How does a small protein grip a surface crowded with charges? The site considered here, on a transcriptional regulator from Actinomycetota, mixes acidic and basic side chains with small hydrophobic ones across helices, a strand and a loop. Covering a polar group costs it its contact with water, and a binder has to repay that cost with suitable partners and a close fit.

The target, possibly a single domain of the full protein: MAEFEVVRQIVIAAEPARVHALINDFHNWVEWSPWEDLDPELRRMYSGPDAGVGARYAWEGNRKAGRGTMQITSSTDQEIRITLDFEKPFKSSNNVVFTIMPAEAGGTQVVWRMNGEQRGLMALMGKVISMDSLIGKDFEKGLGRLRVAAEAAPA

The starting binder, a 122-residue nanobody: QVQLQESGGGLVQPGGSLRLSCAASGFTFSSSDMSWVRQAPGEGREWVSYISGGNGRTYYARSVKGRFTIARDNVKNTLYLLMDSLKSDDTAVYYCARISFTGSGQPRNYHWGQGTQVTVSS

The two are predicted to dock like this:
């Protein structure tokens, strides 16, 4: 069993509430999620509340996108917690936390953190391949896109 | 080598239209996030529009929303900016840029060419 953590952050020139809304509602993730590029035929299923605690999202796609679910378990103005479960390509359960705070120089600081454990064959592969290397670039892309979406003119 | 070549600028009257083009080579264009940025004389660069790789989502600055359209042709590896209802405030050198992100998620314009001048004058 191998524990891992991936953390990335950005400062966005938009109000905290606007950034929060883009994360707190899974329907808005198509605007910024780094994983939207993986499968043009991705199936998306939404259940529970439209946004906030209890909102659920499930996806099923090709080998790159895999299959899994997310659920918002806690949502405050400054923090959103999500349980992220992969079923394919490998089963894993992960905790995701977004921290959303006013930045000192203006704008909003967003910290995207993911913690999890690797078991079985994935644990062996994790000792060879850093989860920070695999997932960190996705977080960088996602945060960059989140910035673009939050700073753009409203639709 | 990443190369971006802008063209299509010129002199137009207020209310006029122009189409800018950006020929891209040296990288996988269809999966790259791309942007238009402009710089008026004596000012810093201003972000204008953005199009994501993959799903092709488009975004616009407030100053151009509803007047400008970004588009891409992944067969020709060409980025476009269709500009309508031009105003004197749109006068600038326009650059296309390939966007990449650093370790902190900060956007970084990776490469741009010499730009193309757009002048809107009555």
């Amino acid at each position: 069993m191998a524990e891992f953590e991936v953390v990335r952050q950005i400062v966005i020139a938009a109000e905290p509430a606007r950034v929060h809304a883009l994360i707190n509602d899974f329907h808005n993730w198509v605007e910024w999620s780094p994983w939207e590029d993986l499968d043009p035929e991705l199936r998306r299923m939404y259940s529970g509340p439209d946004a906030g605690v209890g909102a659920r999202y499930a996806w099923e796609g090709n080998r790159k996108a895999g299959r899994g679910t997310m659920q918002i378990t806690s949502s405050t103005d400054q923090e959103i917690r999500i349980t992220l479960d992969f079923e394919k390509p490998f089963k894993s359960s992960n905790n995701v936390v977004f921290t959303i705070m006013p930045a000192e120089a203006g704008g909003t600081q967003v910290v995207w953190r993911m913690n999890g454990e690797q078991r079985g064959l994935m644990a062996l592969m994790g000792k060879v391949i850093s989860m920070d290397s695999l997932i960190g670039k996705d977080f960088e892309k996602g945060l960059g896109r989140l910035r673009v979406a939050a700073e753009a003119a409203p639709a | 080598q990443v190369q971006l070549q802008e063209s299509g600028g010129g002199l137009v009257q207020p209310g006029g239209s122009l189409r800018l083009s950006c020929a891209a080579s040296g990288f996988t264009f269809s999966s790259s996030d791309m942007s238009w940025v402009r710089q008026a004389p004596g000012e810093g660069r201003e972000w204008v529009s953005y199009i994501s790789g993959g799903n092709g989502r488009t975004y616009y600055a407030r100053s151009v929303k509803g007047r400008f359209t970004i588009a891409r042709d992944n067969v020709k590896n060409t980025l476009y900016l269709l500009m309508d209802s031009l105003k004197s405030d749109d006068t600038a050198v326009y650059y296309c840029a390939r966007i990449s992100f650093t370790g902190s998620g900060q956007p970084r314009n990776y490469h741009w060419g010499q730009g193309t001048q757009v002048t809107v004058s009555s």

Every structure and outcome here is computed, and nothing rests on a binding measurement. Residues are numbered sequentially along each chain, without an antibody numbering scheme, and CDR1, CDR2 and CDR3 are the nanobody's variable loops. Each trial mutates the working design, the best one so far, and is compared with it.

## Trial 1: S52R

What happens when S52R puts a long, positive side chain into CDR2?

Prediction: The variant ranks worse, so the starting sequence remains the working design. Neither version can be placed on the target with confidence, which leaves no contacts to explain the difference.

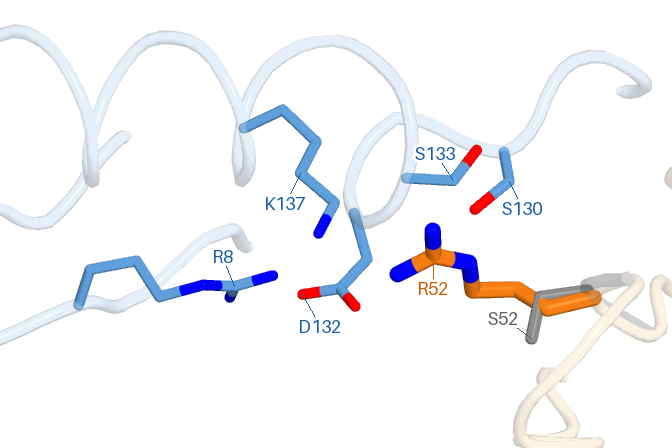
S52R, with the old binder laid onto the new pose, showing the old side chain in gray, the new one in orange and target R8, S130, D132, S133 and K137 in blue. Here and below, any dashes link polar atoms that lie close in one sampled model; some don't hold up in repeat predictions, and the text doesn't count them.

## Trial 2: Y59F

Y59F removes a hydroxyl from an aromatic ring in CDR2. Which way does the design move?

Prediction: Predicted affinity increases, and Y59F is carried forward. The binder previously had no reliable placement, but now F59 rests against target E31, V148, A149 and A152. That patch is mostly nonpolar and plausibly suits a ring with no hydroxyl to satisfy.

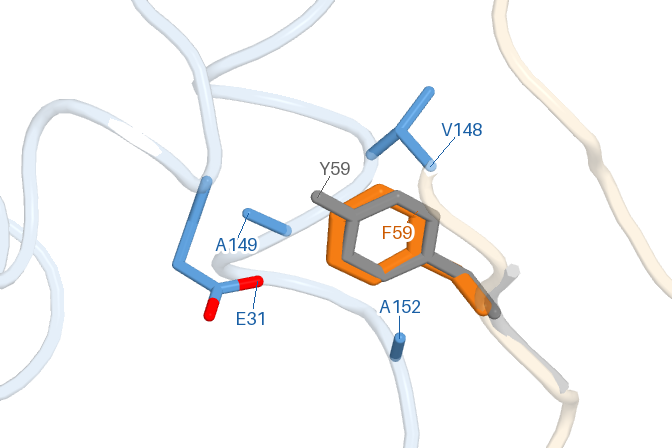
Y59F beside target E31, V148, A149 and A152.

## Trial 3: G53H

What does G53H do by giving a CDR2 glycine an imidazole ring?

Prediction: It brings a large predicted loss and is dropped. G53 lies at the edge of contact with target D37 and R145, whereas the histidine variant has no dependable pose. The ring may lack room, or the loop may need the backbone freedom of glycine.

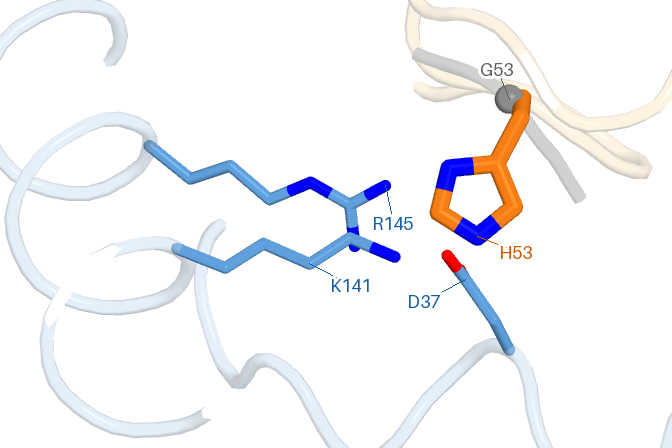
G53H laid onto the earlier design's pose, with target D37, K141 and R145.

## Trial 4: G103N

In CDR3, G103N replaces glycine with a small polar amide. How does it fare?

Prediction: The variant ranks far worse, and G103 stays. The glycine only grazes target Q9 and E140, yet with asparagine the binder's placement becomes uncertain. A residue with little contact can still matter, perhaps by letting its loop turn close to the target.

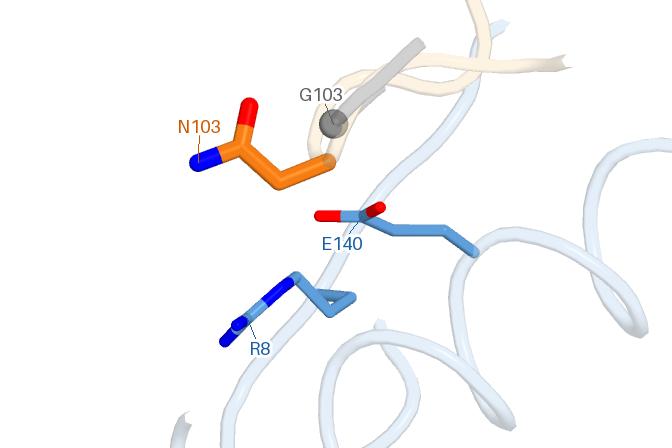
G103N near target R8 and E140.

## Trial 5: D33E

D33E keeps a negative charge in CDR1 and lengthens the side chain by one carbon. What follows?

Prediction: The modelled interaction gets much weaker, so D33 is retained. The aspartate forms a salt bridge with target R145, while the glutamate variant finds no convincing position. The bridge probably depends on reach and angle as well as charge.

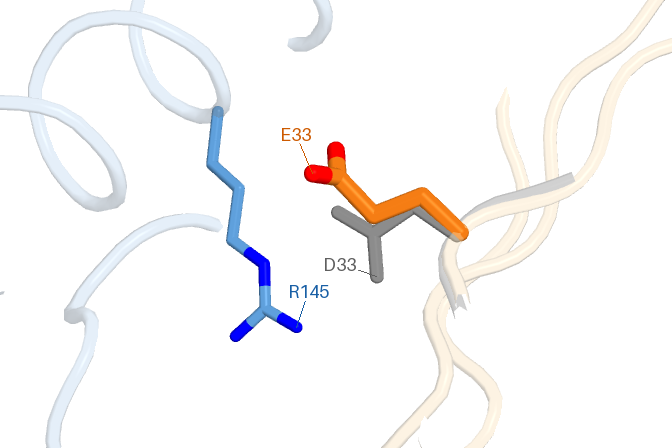
D33E laid onto the earlier design's pose, with target R145.

## Trial 6: S52R, Q106Y and P107I

Suppose S52R in CDR2 comes together with Q106Y and P107I in CDR3. What is the combined effect?

Prediction: The design ranks better, and all three mutations enter the working design. S52 only brushes target R145. R52 packs against it, despite their like charges, and hydrogen bonds to the backbone of target V30 and E31.

In CDR3, Q106 skims target I10, V11 and R147, whereas Y106 lies against target R8, Q9, I10 and E140 and hydrogen bonds to the Q9 backbone. I107 presses on target R147, which P107 hardly reaches, and binder F101 gains packing against target R145. Fuller CDR3 packing is a plausible cause, since S52R alone ranks worse in the starting background, but this trial cannot assign credit to any one mutation.

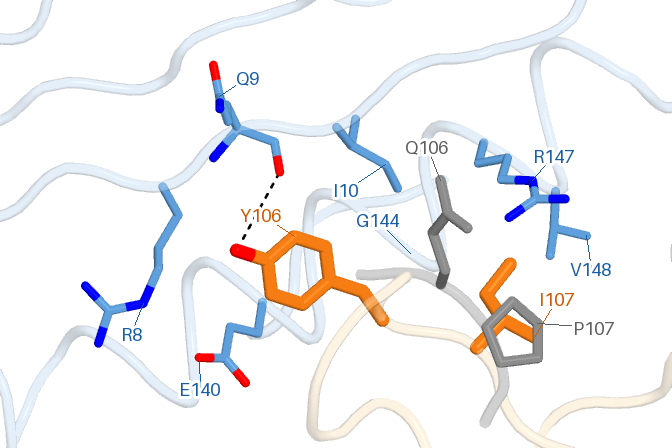
Q106Y and P107I with target R8, Q9, I10, E140, G144, R147 and V148.

## Trial 7: R52K, G103Y and Y106T

R52K exchanges positive side chains in CDR2, while G103Y adds a ring to CDR3 and Y106T removes one. Where does that leave the design?

Prediction: It is far less likely to bind, by the model, and none of the mutations is kept. With no trustworthy pose, the hydrogen bonds and packing seen for R52 and Y106 have no identifiable replacements, nor does the light touch of G103 on target E140. Any of the changes could be responsible.

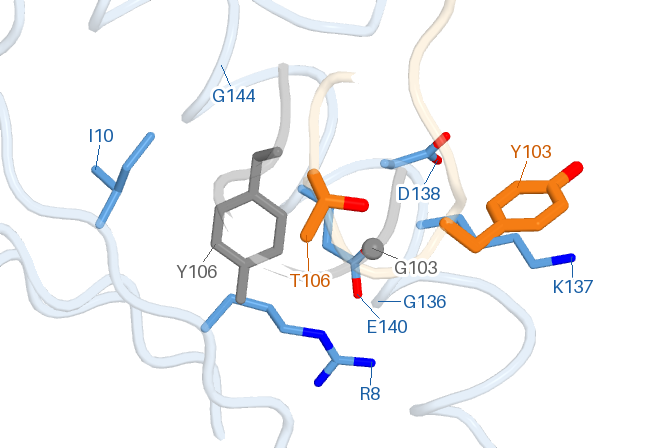
Y106T and G103Y laid onto the earlier design's pose, with target residues including R8, I10 and E140.

## Trial 8: Y106W

How does the design respond when Y106W puts a larger aromatic group in CDR3?

Prediction: Predicted affinity decreases sharply, and Y106 stays. Tyrosine fits along the target strand from R8 to I10 and bonds to the Q9 backbone, but the tryptophan variant cannot be placed reliably. An indole differs in both outline and hydrogen bond geometry, so being aromatic is apparently not enough.

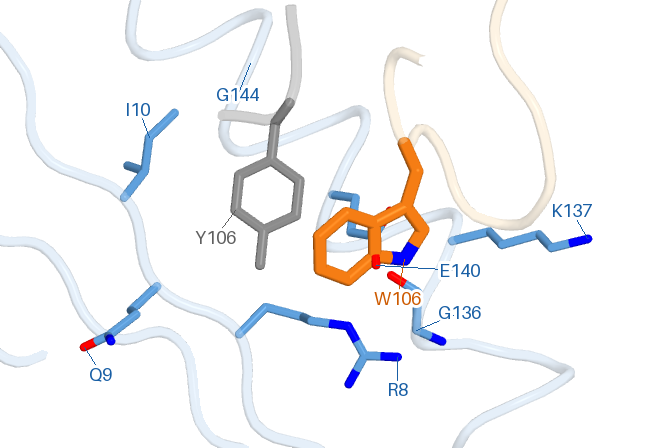
Y106W laid onto the earlier design's pose, with target residues including R8, Q9, I10 and E140.

## Trial 9: Y106A

And how does it respond when Y106A puts a methyl group at the same position?

Prediction: This is a large predicted loss, leaving the working design unchanged. Alanine has neither the ring that covers the target strand and E140 nor a hydroxyl, and the pose becomes uncertain. With both a larger and a smaller residue faring poorly, the site seems to favor the particular shape and chemistry of tyrosine.

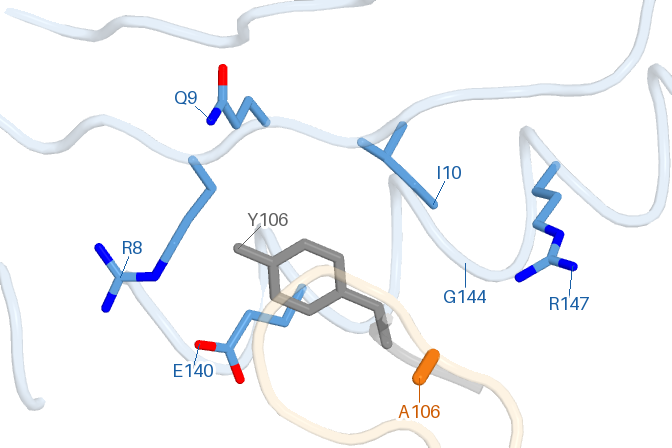
Y106A with target R8, Q9, I10, E140, G144 and R147.

## Trial 10: G103K

What comes of adding a flexible, positive side chain to CDR3 through G103K?

Prediction: The variant ranks far worse and is set aside. G103 sits just within reach of target E140, so a salt bridge might seem possible, but no credible pose emerges with lysine. As with G103N, the likely difficulty is limited space or a backbone shape that needs glycine.

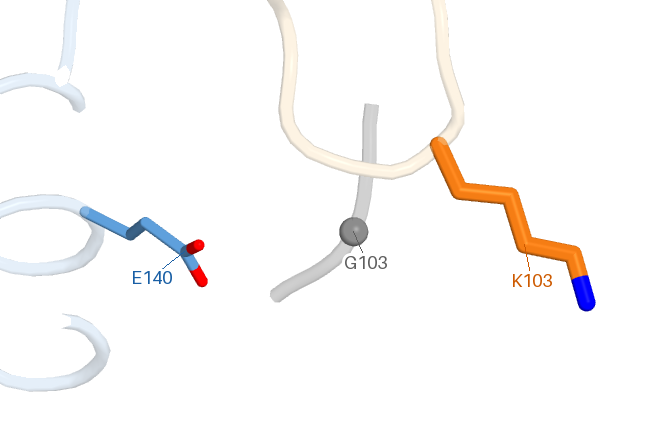
G103K near target E140.

## Trial 11: R57Y

R57Y trades a positive side chain in CDR2 for a neutral aromatic one. Is that a gain or a loss?

Prediction: It is a large predicted loss, so R57 remains. The arginine lies against target V30 and E31 and hydrogen bonds to the V30 backbone, while the tyrosine variant has no well-defined placement. A rigid ring may be unable to copy that arrangement, and it gives up a positive charge near acidic target residues.

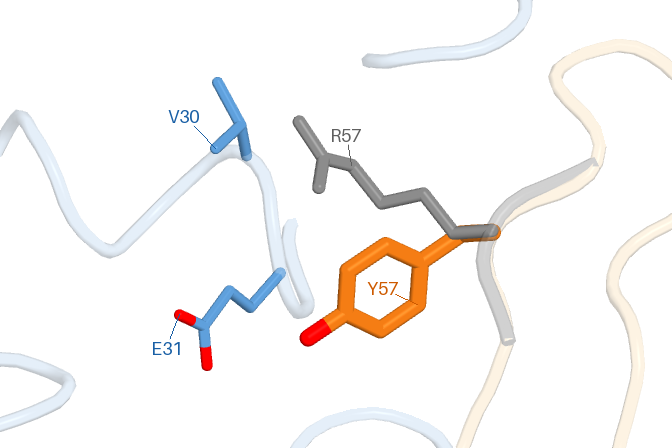
R57Y laid onto the earlier design's pose, with target V30 and E31.

## Trial 12: R52N

R52N trades another CDR2 arginine for a short, neutral amide. Is that a gain or a loss?

Prediction: It is a large predicted gain, and N52 joins the working design. The hydrogen bonds from R52 to the backbone of target V30 and E31 disappear, and N52 makes only glancing contact with target D37 and R145. However, the binder no longer holds that positive charge beside R145.

Elsewhere, binder N55 gains a hydrogen bond to the target V30 backbone, and the backbone of binder G103 gains one to target E140. Relief of repulsion and crowding probably lets these residues settle into place. A mutation can thus improve a model while making less contact itself.

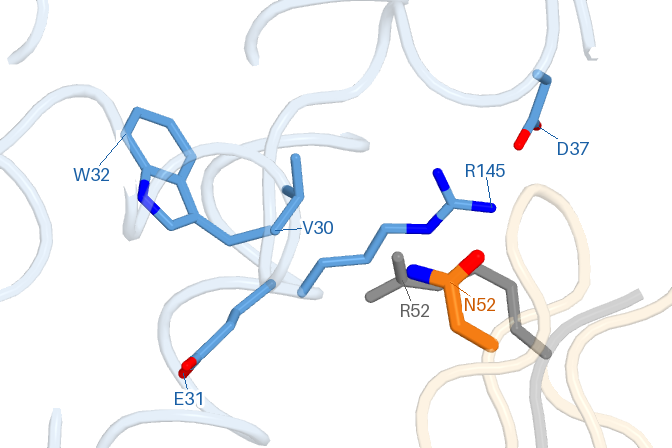
R52N with target V30, E31, W32, D37 and R145.

## Trial 13: N55S

What happens when N55S swaps a CDR2 amide for a shorter side chain bearing a hydroxyl?

Prediction: The modelled interaction gets much weaker, and N55 is kept. Asparagine hydrogen bonds to target E36 and the V30 backbone, whereas serine merely grazes target D37 and seems too short to span the same partners.

The effects spread. Binder N52 gains packing on target R145, but binder D33 comes close to the like charge of target D37. Binder F101, Y106 and I107 also lose their packing against target V148, R8 and R147, respectively.

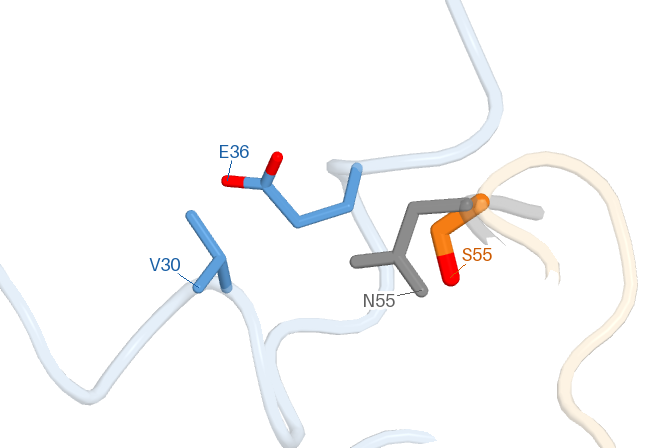
N55S beside target V30 and E36.

## Trial 14: F59Y

F59Y returns the hydroxyl to the CDR2 ring. What does it do in the present background?

Prediction: Predicted affinity decreases, so F59 stays. Phenylalanine packs against target E31, A149 and A152. Tyrosine keeps the alanine contacts, adds target V148 and exchanges packing on E31 for a hydrogen bond to its backbone. These contacts alone do not explain the decline, though the bond may fail to repay the cost of taking the hydroxyl out of water. The result agrees with trial 2.

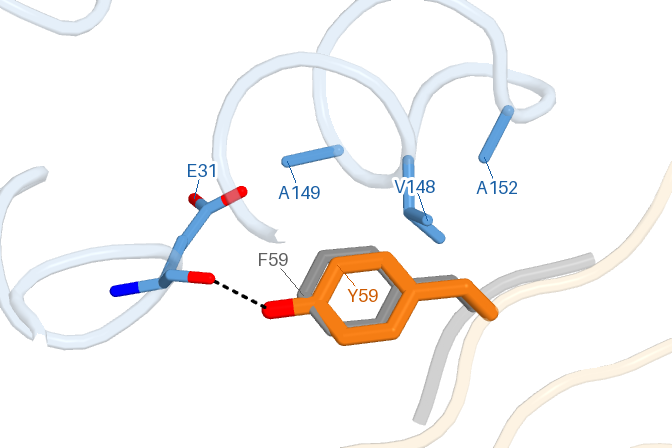
F59Y beside target E31, V148, A149 and A152.

## Trial 15: G105I

How does CDR3 take a branched, hydrophobic side chain, introduced by G105I?

Prediction: The variant ranks far worse and is not carried forward. G105 lightly touches target I10 and R147, and isoleucine keeps only the faint R147 contact. Binder Y106 loses its packing on target R8 and its bond to the Q9 backbone, while binder F101 loses its packing on target V148. The added bulk appears to disturb the loop while offering little in return.

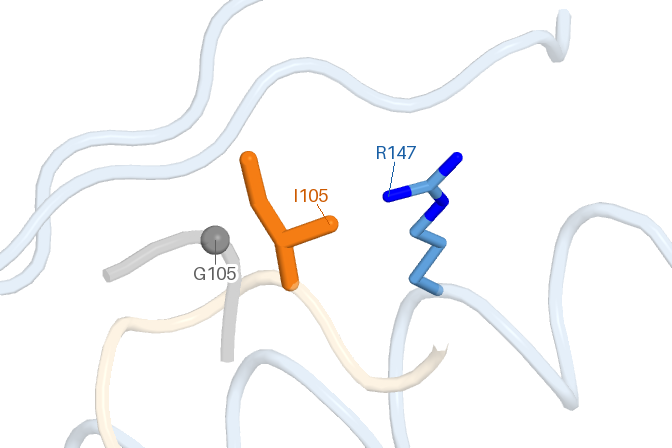
G105I near target R147.

## Trial 16: N55G, Y106D and I107S

N55G in CDR2, with Y106D and I107S in CDR3, makes three residues smaller and adds a negative charge. What is the result?

Prediction: By the model, the variant is much less likely to bind, and the working design stands. No reliable pose remains once the binder gives up the hydrogen bonding amide of N55, the Y106 ring along the target strand, and the I107 side chain against target G144 and R147. Earlier single mutations implicate positions 55 and 106, but the part played by I107S cannot be separated.

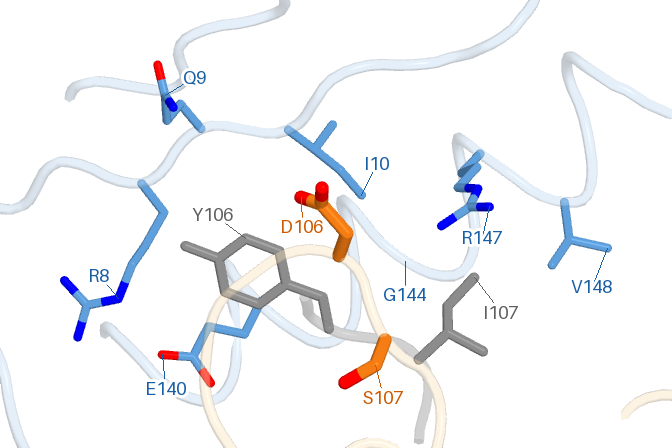
Y106D and I107S laid onto the earlier design's pose, with target residues including R8, I10, E140, G144 and R147.

## Trial 17: N55Q

N55Q keeps the CDR2 amide and sets it one carbon farther out. How does that rank?

Prediction: It ranks worse, and N55 remains. Glutamine loses the bonds to target V30 and E36 and only skims target E36, D37, D39, P40 and R44. Binder D33 again approaches target D37, binder F101 loses its packing on target V148, and binder G103 loses its bond to target E140.

In return, binder N52 packs against target R145 and binder R57 bonds to the target V30 backbone. That bond may be why the decline is milder than with serine. Together, the two substitutions suggest that the length of asparagine matters.

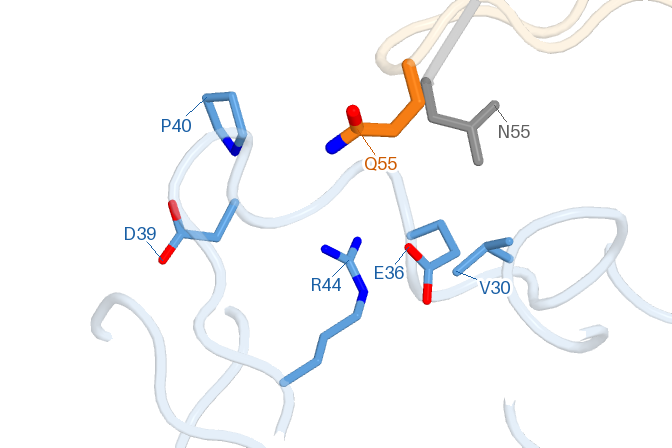
N55Q with target V30, E36, D39, P40 and R44.

## Trial 18: G105F

What does a flat, hydrophobic ring do in CDR3 when G105F supplies it?

Prediction: Predicted affinity decreases steeply, and G105 is retained. Where glycine brushes target I10 and R147, phenylalanine makes no consistent contact. Binder Y106 loses its bond to the target Q9 backbone, and binder I107 its packing on target R147. As with isoleucine, bulk here seems to unseat the neighboring residues.

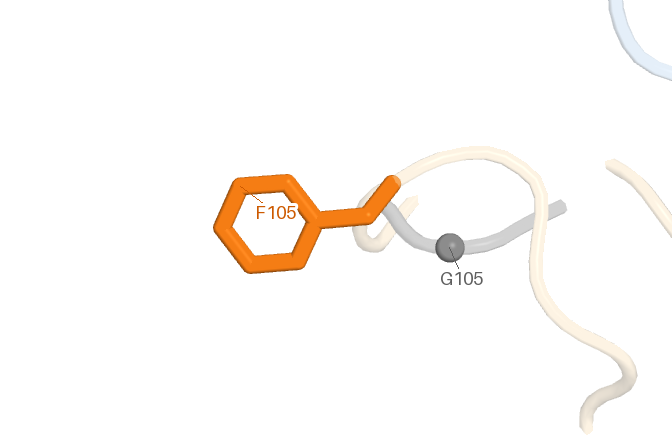
G105F, with no target residue close enough to be drawn.

## The resulting design

The best design overall comes from trial 12 and ranks far better than the start, from which it differs by S52N, Y59F, Q106Y and P107I. Its interface is predicted with moderate confidence.

Its sequence: QVQLQESGGGLVQPGGSLRLSCAASGFTFSSSDMSWVRQAPGEGREWVSYINGGNGRTFYARSVKGRFTIARDNVKNTLYLLMDSLKSDDTAVYYCARISFTGSGYIRNYHWGQGTQVTVSS

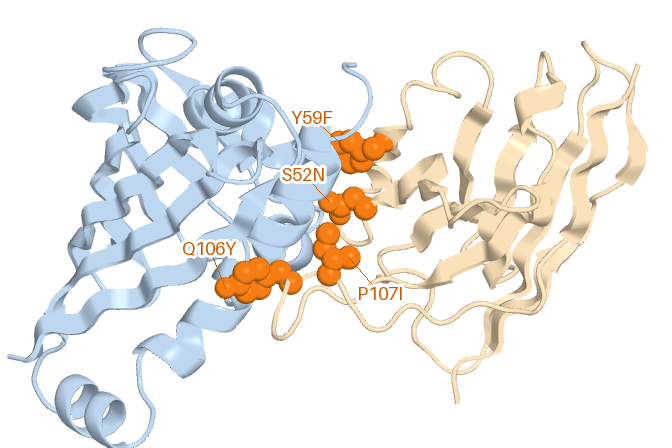
The whole final complex, with the target in pale blue, the binder in pale orange and the side chains that differ from the start as orange spheres.

What, then, does this target want from a binder? In CDR3, the predictions favor broad packing from side chains of particular shapes. Tyrosine at 106 covers target R8, I10 and E140 and bonds to the Q9 backbone. Aromatic F101 lies against target K141, G144, R145 and V148, and hydrophobic I107 against target G144 and R147, though neither position is varied alone.

In CDR1 and CDR2, they favor polar groups of suitable reach: aspartate at 33 to pair with target R145, a short, neutral asparagine at 52, and asparagine at 55 to link target E36 and the V30 backbone. Arginine at 57 rests on target V30 and E31, and phenylalanine at 59 suits target E31, A149 and A152. Further contacts, untested by mutation, come from binder Y50 on target V148, framework W47 on target A152, and framework Y60, R62 and K65 around target A153.

The predictions disfavor replacing the binder glycines at 53, 103 and 105, lengthening the side chains at 33 or 55, shortening the one at 55, and exchanging the tyrosine at 106. They also argue against tyrosine at 57 or 59 and against arginine at 52, beside target R145. The favored binder matches each side chain to its partner in length and charge, and keeps glycine where its loops appear to need room to turn.